Nanobody mutations at a leucine loop of Q9FT69

A leucine on a loop of the target lay among side chains from all three binding loops (CDRs) of the starting nanobody. Beside it, a target helix met the binder's framework and CDR3. The target was the protein with UniProt accession Q9FT69, or a portion of it.

Target sequence: LSTWVAHKDCLVLAATGSGKSLCFQIPALLTGKVVVVISPLISLMHDQCLKLSRHKVSACFLGSGQLDNCIEEKAMQGMYQIIYVCPETVVRLIKPLQKLAKTHGIALFAIDEAHCVSKWGHDFRPHYRKLSVLRENFCASNLEFLEYDVPIMALTATATVNVQEDILESLHLSKET

Starting nanobody: QLQLVETGGGLVKPGGSLRLSCVVSGFTFSHYAMAWVRQAPGKELEWVSGISPSGGRIYYKDSVKGRFTISTDNAKNTLYLQMSSLKPEDTAVYYCARYSRDWTETMFDYWGQGTQVTVSS

Co-folded model of the target and the binder:
């Protein structure tokens, strides 16, 4: 969390069940800005939204598995604090998300299950390698209304050194000092 | 009076089948997406399957895909879950739930009472 307060990217390595999702949920609650979470599975997004709903946090998911077309429109109008998206959907939504960042602010992008970017890992998913577009499209040099680049938080429960290096390189994450 | 009533649960051996039913009243069934959500003893709620209002879009949790079939009968205002090849890990209380049209407060705005499914030898 301290890395996020300093407006920097980070890689979070934490065991499943250790409260890994709090790393991106707390910034949404503290800032009142939107957090966008990239997740690989429909069932994971459903279960996370259900959990947040029971704790009275406004959340939704977008893309495959979404049964109501109106949810995406409401999400882009800033109605949900936490928006889960699958990797291919976030790429499609870059321009609407830039507009959302201008009108309501985006506190960070969280890439959950970040090991999916790596061919070295056990769960490679090719759409994850396209997520470098987030850095390119949400940096202060390209968006005049941004004071800082929108931070990217990569999260995974398991990653070898090779997988960690591939995550940092593939997603174009900034190196911490 | 809005009601969702599940039936069809019971005790079944591994590999067996059950069909769960959820009869709804008090709202226009064809206007809402519906889901089955289950809770095993001591576990969190787990989404199982969802179906669009028209029935044209259907999604399953990966672990039940190919074994469970969600469907609706709009004339009877009934949601179904046909379960086959049941495993001990499918043991849970199964809830019928209606997706809210506006997720700002809640994802599912109405729930049934649940029906127990027990899979054991």
């Amino acid at each position: 969390l301290s890395t996020w307060v300093a407006h920097k990217d980070c890689l979070v390595l934490a065991a499943t069940g250790s409260g890994k999702s709090l790393c991106f949920q707390i910034p949404a609650l503290l800032t009142g800005k939107v957090v966008v979470v990239i997740s690989p599975l429909i069932s994971l997004m459903h279960d996370q939204c259900l959990k947040l709903s029971r704790h009275k946090v406004s959340a939704c998911f977008l893309g495959s598995g979404q049964l109501d077309n109106c949810i995406e429109e409401k999400a882009m109008q800033g109605m949900y604090q936490i928006i889960y998206v699958c990797p291919e959907t976030v790429v499609r939504l870059i321009k609407p998300l830039q507009k959302l960042a201008k009108t309501h602010g985006i506190a960070l992008f969280a890439i959950d299950e970040a090991h999916c970017v790596s061919k070295w890992g056990h769960d490679f998913r090719p759409h994850y390698r396209k997520l470098s577009v987030l850095r390119e499209n949400f940096c202060a040099s390209n968006l005049e209304f941004l004071e800082y680049d929108v931070p990217i938080m990569a999260l995974t429960a398991t990653a070898t050194v090779n997988v960690q290096e591939d995550i940092l390189e593939s997603l174009h994450l900034s190196k911490e000092t | 009076q809005l009601q969702l009533v599940e039936t069809g649960g019971g005790l079944v051996k591994p590999g067996g089948s059950l069909r769960l039913s959820c009869v709804v009243s008090g709202f226009t069934f064809s206007h809402y997406a519906m889901a089955w959500v289950r809770q095993a003893p001591g576990k969190e709620l787990e989404w199982v399957s969802g179906i669009s209002p028209s029935g044209g879009r259907i999604y399953y949790k990966d672990s039940v895909k190919g074994r469970f079939t969600i469907s609706t009968d709009n004339a009877k205002n009934t949601l179904y879950l046909q379960m086959s090849s049941l495993k001990p890990e499918d043991t849970a209380v199964y809830y019928c739930a209606r997706y809210s049209r506006d997720w700002t407060e809640t994802m599912f705005d109405y729930w049934g009472q649940g029906t127990q499914v027990t899979v054991s030898s």

All structures and binding changes here were computed, and none was checked by experiment. Numbering is sequential along each chain and follows no antibody scheme. Each step mutated the reference, meaning the best binder so far, and mutations were carried forward only where stated.

Step 1 made R101K, E105R and T106S, leaving predicted binding on par with the reference. Binder position 101 kept its hydrogen bond to target Lys74, made through its backbone and so available to either side chain. Position 105 still only grazed target Ser53, while binder Ser106 lost the threonine's hydrogen bond to that serine, at no evident net cost.

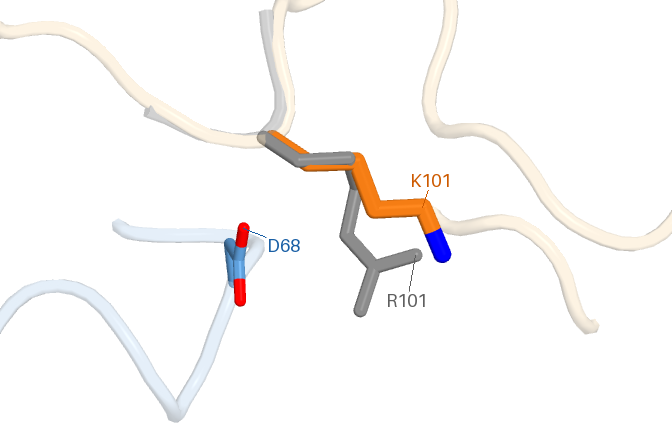
R101K near target Asp68, with the old side chain in gray, the new one in orange and the target in blue. In every panel, a dashed line is a polar contact in that particular model; some don't hold up in repeat predictions, and the text doesn't count them.

With G50L and F108W in step 2, predicted recognition of the target deteriorated sharply. Binder Gly50 had brushed target Leu67, and binder Phe108 had rested on target Leu50. The variant could not be placed reliably. Both replacements added bulk, so crowding was a plausible cause, though neither could be blamed alone.

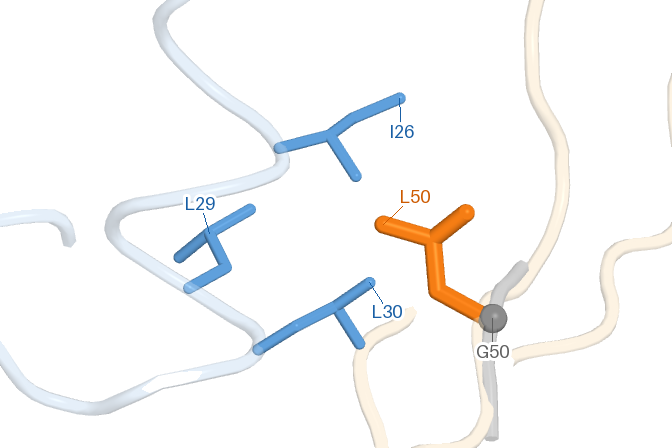
G50L, with the old binder laid onto the new pose and target Ile26, Leu29 and Leu30 drawn.

Carrying P53L and R57T in step 3, the nanobody was predicted to be a slightly weaker binder. Its position 53 made no lasting contact either way. Binder Arg57 had hydrogen-bonded to the backbone of target Gln66 and Leu67, whereas the shorter threonine only packed against Leu67, joined by binder Ser52. Either the lost bonds or the loss of a loop-stiffening proline may have mattered.

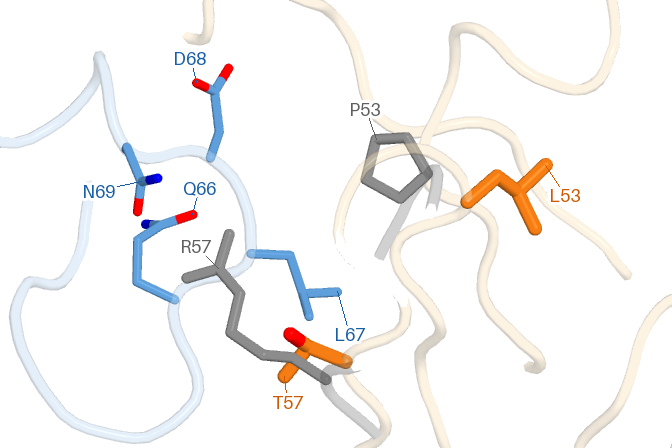
R57T and P53L, with target Gln66, Leu67, Asp68 and Asn69.

In step 4, R98K and E105R slightly reduced predicted affinity. Binder position 98 had no persistent target contact before or after, and position 105 stayed at the fringe of target Ser53. The contacts did not explain the decline.

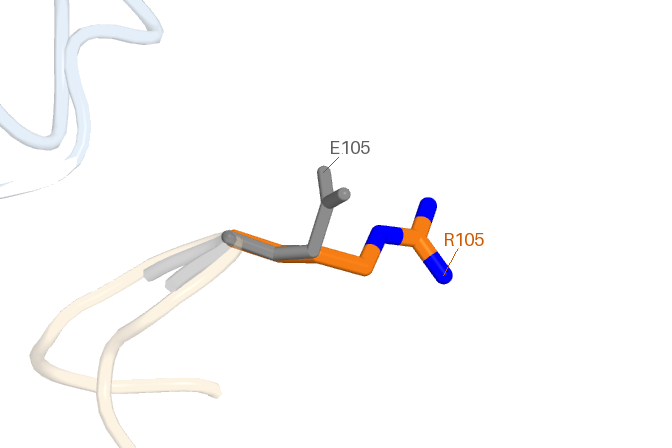
E105R, with no target residue near enough to draw.

After A33P and E105K in step 5, modelled binding moved upward, and this variant became the reference. Binder Pro33 lay against target Leu67 as alanine had, and binder Lys105 skimmed target Ser53 as glutamate had. Proline restricts the backbone and lysine reversed a charge, but the contacts gave no grounds for crediting either.

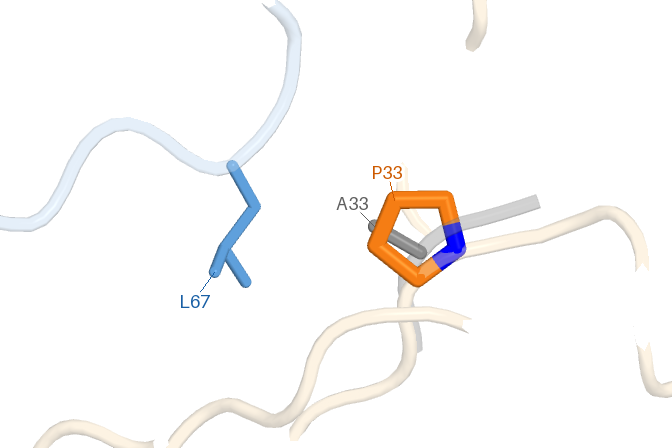
A33P beside target Leu67.

The P33A, R101K and K105R mutations of step 6 were about neutral for predicted binding. Binder Ala33 still packed against target Leu67, and position 105 remained marginal. Binder Lys101 gave up the backbone bond to target Lys74 for glancing contacts with it and Asp68, while binder Glu44 met target Lys51. Proline thus seemed dispensable in this combination.

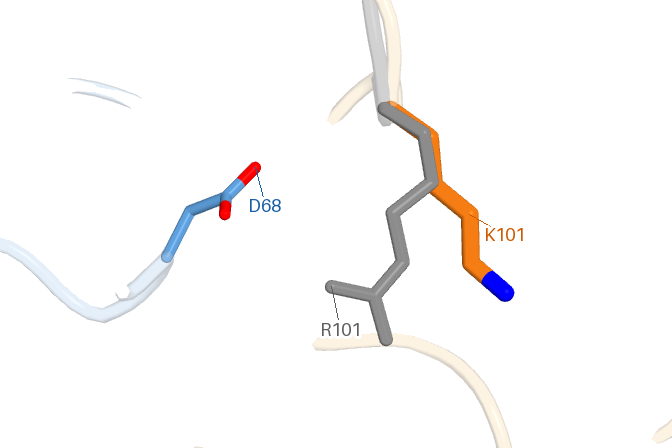
R101K in step 6, near target Asp68.

Step 7 made H31W, P33A and R101K, and the binder was expected to hold about as tightly as the reference. Its positions 33 and 101 behaved as in step 6. Even a large tryptophan at binder position 31 found no stable contact, suggesting that this position lay outside the interface.

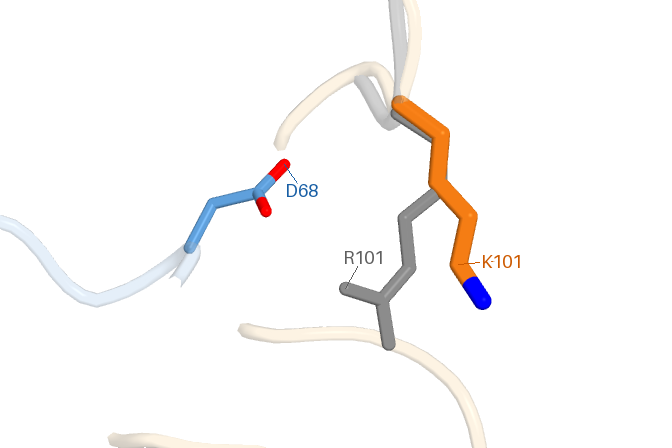
R101K in step 7, near target Asp68.

With P33L, W103N and T104W in step 8, computed recognition deteriorated. Binder Trp103 had spread its ring over target Cys60, Phe61, Ile71 and Tyr80. Asparagine hydrogen-bonded to target Asp68 and Tyr80 but packed only against the tyrosine. Binder Trp104 kept target Met79 and Tyr80, adding Lys74 and a backbone bond to Ser58, and binder Leu33 reached past target Leu67 to Asp68. Elsewhere, binder Trp47 lost some packing, and target Asp47 gained both a salt bridge from binder Lys61 and a like-charged neighbour in binder Glu46. Uncovering the hydrophobic patch was a plausible cost, but it was not tested separately.

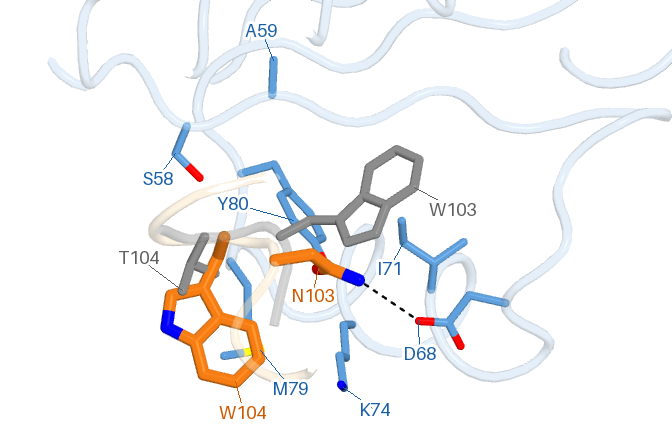
W103N and T104W, with target Ser58, Asp68, Ile71, Lys74, Met79 and Tyr80.

Carrying I51Y, W103H and T106H in step 9, the nanobody was predicted to bind far more weakly, and no dependable binding arrangement emerged. In the reference, binder Ile51 had grazed target Leu67, binder Trp103 had covered the hydrophobic patch, and binder Thr106 had hydrogen-bonded to target Ser53. A smaller, more polar residue at 103 again accompanied a loss, though bulk at the other positions could also have caused it.

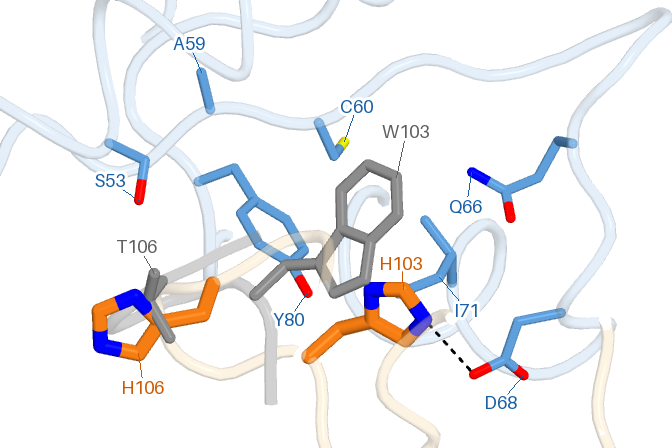
W103H and T106H, with target Ser53, Cys60, Gln66, Ile71 and Tyr80.

In step 10, P33N, R101K and K105R enhanced predicted affinity, and all were carried forward. Binder Asn33 kept the packing against target Leu67 and added a hydrogen bond to its backbone, which an amide can offer and proline or alanine side chains cannot. Contacts at binder positions 101 and 105 were unchanged. This variant differed from that of step 6 only by asparagine in place of alanine, which pointed to Asn33 as the source of the gain.

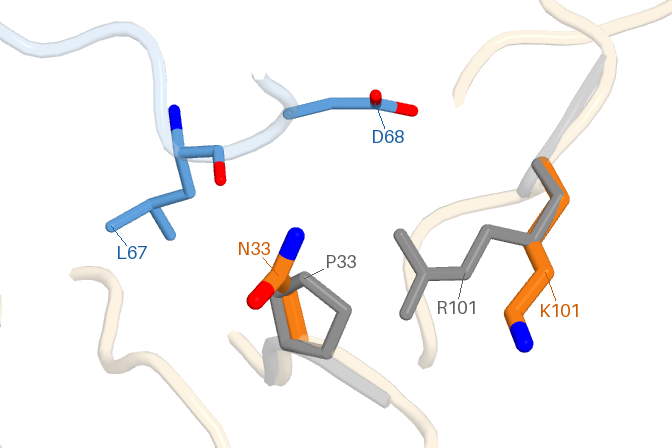
P33N and R101K, with target Leu67 and Asp68.

After H31S, N33Q and G50S in step 11, modelled binding moved downward. The binder's longer Gln33 retained the bond to target Leu67 but also pressed on Asp68. Binder Ser50 lightly touched target His46 and Leu67, and position 31 stayed clear. Target His46 lost its hydrogen bond with binder Trp47 and its packing with binder Tyr99, and binder Arg57 lost a bond to target Asn69. Together the mutations may have shifted how the binder sat.

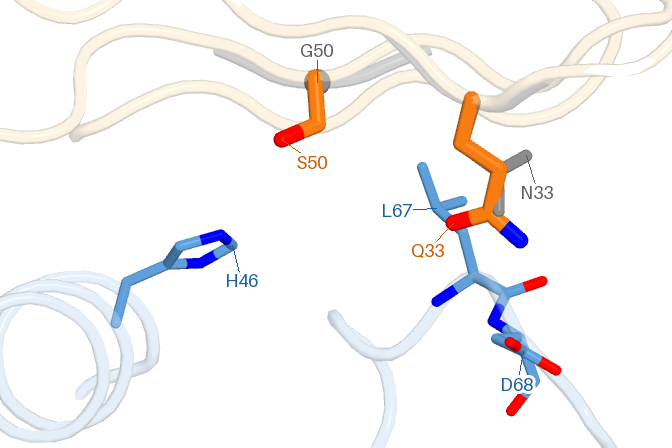
N33Q and G50S, with target His46, Leu67 and Asp68.

The N33H mutation, made alone in step 12, hurt predicted binding. Histidine lost the bond to the target's Leu67 backbone and leaned on both Leu67 and Asp68. A new salt bridge between binder Glu44 and target Lys51 did not compensate. The ring probably fitted this loop less well than the compact amide.

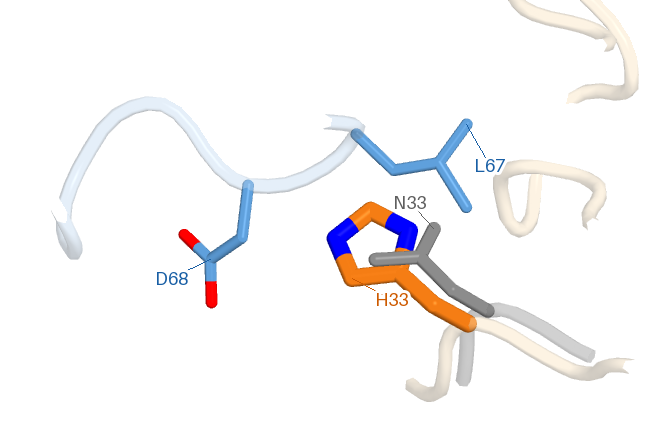
N33H beside target Leu67 and Asp68.

Step 13 made N33A and R105N, giving a binder predicted to be looser than the reference. Its Ala33 kept the packing on target Leu67 but lost the hydrogen bond, while its position 105 shed a positive charge and still hardly met target Ser53. This agreed with the earlier preference for asparagine over alanine, although the lost charge may have contributed.

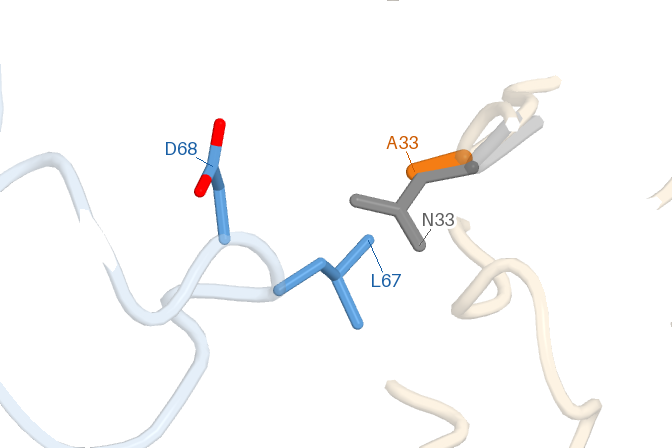
N33A beside target Leu67 and Asp68.

With H31S and G50T in step 14, predicted recognition improved slightly, and the variant became the reference. Binder position 31 remained out of contact, but Thr50 packed against target Leu67, which glycine had scarcely reached. Filling that space may have offset the hydrogen bonds lost from binder Asn33, Trp47 and Arg57 to target Leu67, His46 and Asn69, respectively. The Asn33 bond was apparently not essential.

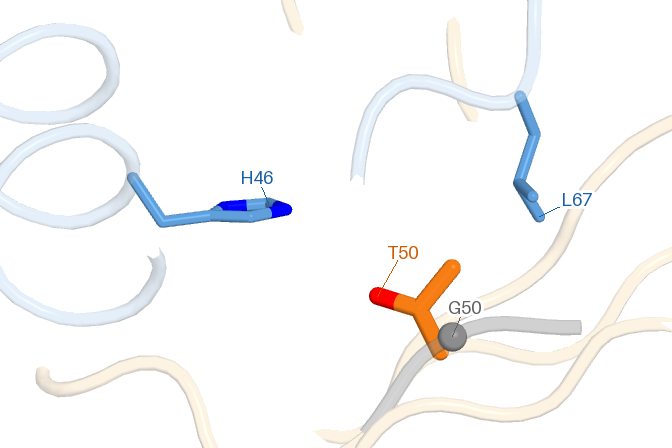
G50T with target His46 and Leu67.

Carrying T50S, K61R and R105K in step 15, the nanobody was predicted to be a stronger binder and replaced the reference. Its framework Lys61 had only skirted target Ser43 and Asp47, whereas arginine, with its broad charged end, packed against the serine and formed a salt bridge with the aspartate. Binder Ser50 eased off target Leu67, binder Arg57 gained a bond to that leucine's backbone, and position 105 had no steady partner. The salt bridge was an attractive explanation, but no variant isolated it.

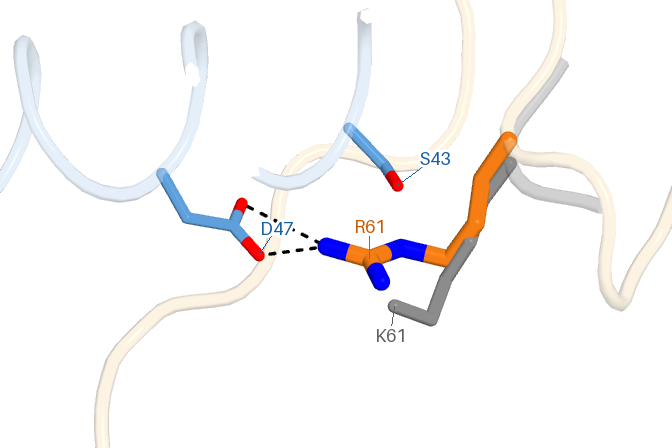
K61R with target Ser43 and Asp47.

In step 16, K65Q was about neutral for predicted affinity. Neither side chain at this binder framework position engaged the target. Binder Glu44 picked up target Lys51 and binder Trp103 slipped off target Gln66, with little net effect.

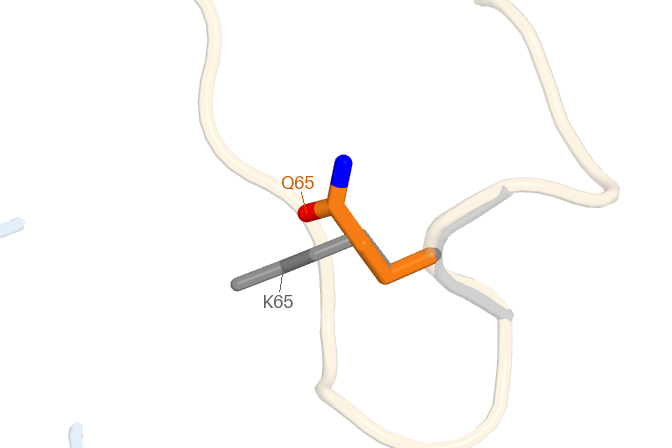
K65Q, with no target residue near enough to draw.

After S31Y, S54K and K65Q in step 17, modelled binding moved neither clearly up nor down. These binder positions, in CDR1, CDR2 and the framework, all lacked lasting target contact, which probably explained their tolerance. Binder Glu44 again met target Lys51.

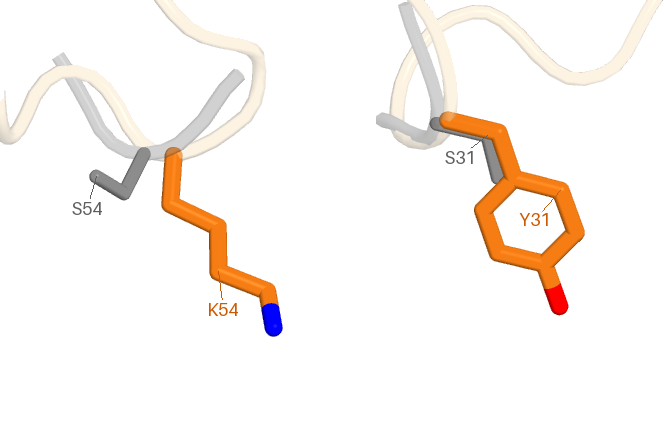
S31Y and S54K, with no target residue near enough to draw.

The S52N and K65Q mutations of step 18 made little difference to predicted binding. Binder position 52 still just brushed target Leu67, and position 65 stayed clear. Binder Arg57 lost its packing on target Leu67 and its bonds to the Gln66 and Leu67 backbone, which cautioned against blaming step 3 on those bonds alone.

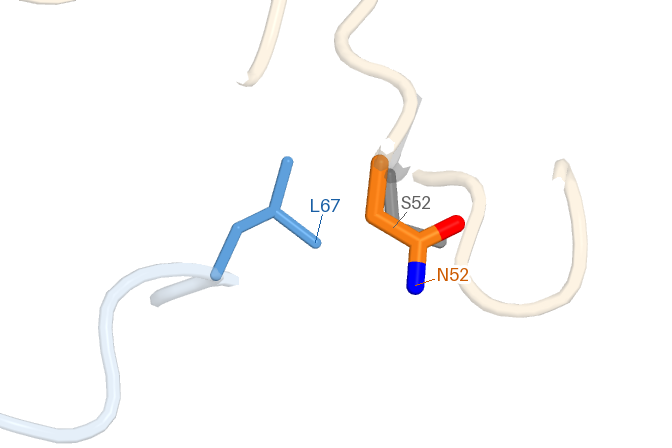
S52N beside target Leu67.

The best design overall came from step 15 and differed from the start by H31S, A33N, G50S, K61R, R101K and E105K. It was predicted to bind far better than the starting nanobody, with moderate confidence in the modelled interface.

Final nanobody: QLQLVETGGGLVKPGGSLRLSCVVSGFTFSSYNMAWVRQAPGKELEWVSSISPSGGRIYYRDSVKGRFTISTDNAKNTLYLQMSSLKPEDTAVYYCARYSKDWTKTMFDYWGQGTQVTVSS

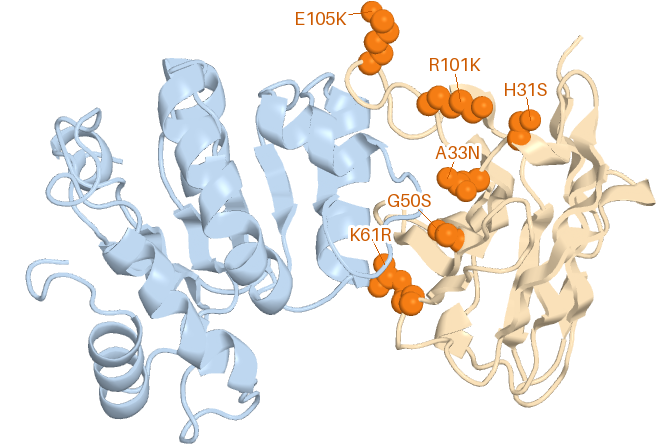
The whole final complex, with the target in pale blue, the binder in pale orange and side chains that differ from the start as orange spheres.

The predictions favored compact side chains around target Leu67, namely asparagine at binder position 33 and serine or threonine at 50, with binder Arg57 and Tyr59 alongside. They favored a design with Arg61 opposite target Asp47, Trp103 over the hydrophobic patch around target Phe61 and Tyr80, and threonines at 104 and 106 meeting target Met79 and Ser53. Binder Leu45, Trp47, Tyr99, Met107, Phe108 and Trp111 supplied nonpolar and aromatic cover for the target helix bearing His46 and Leu50, although only Phe108 among them was mutated. Binder positions 31, 54 and 65 appeared permissive. The predictions argued against leucine, glutamine or histidine at 33, all of which reached target Asp68, against smaller polar replacements for Trp103, and against pairing leucine at 50 with tryptophan at 108. Except for histidine at 33, those cautions rested on combined mutations.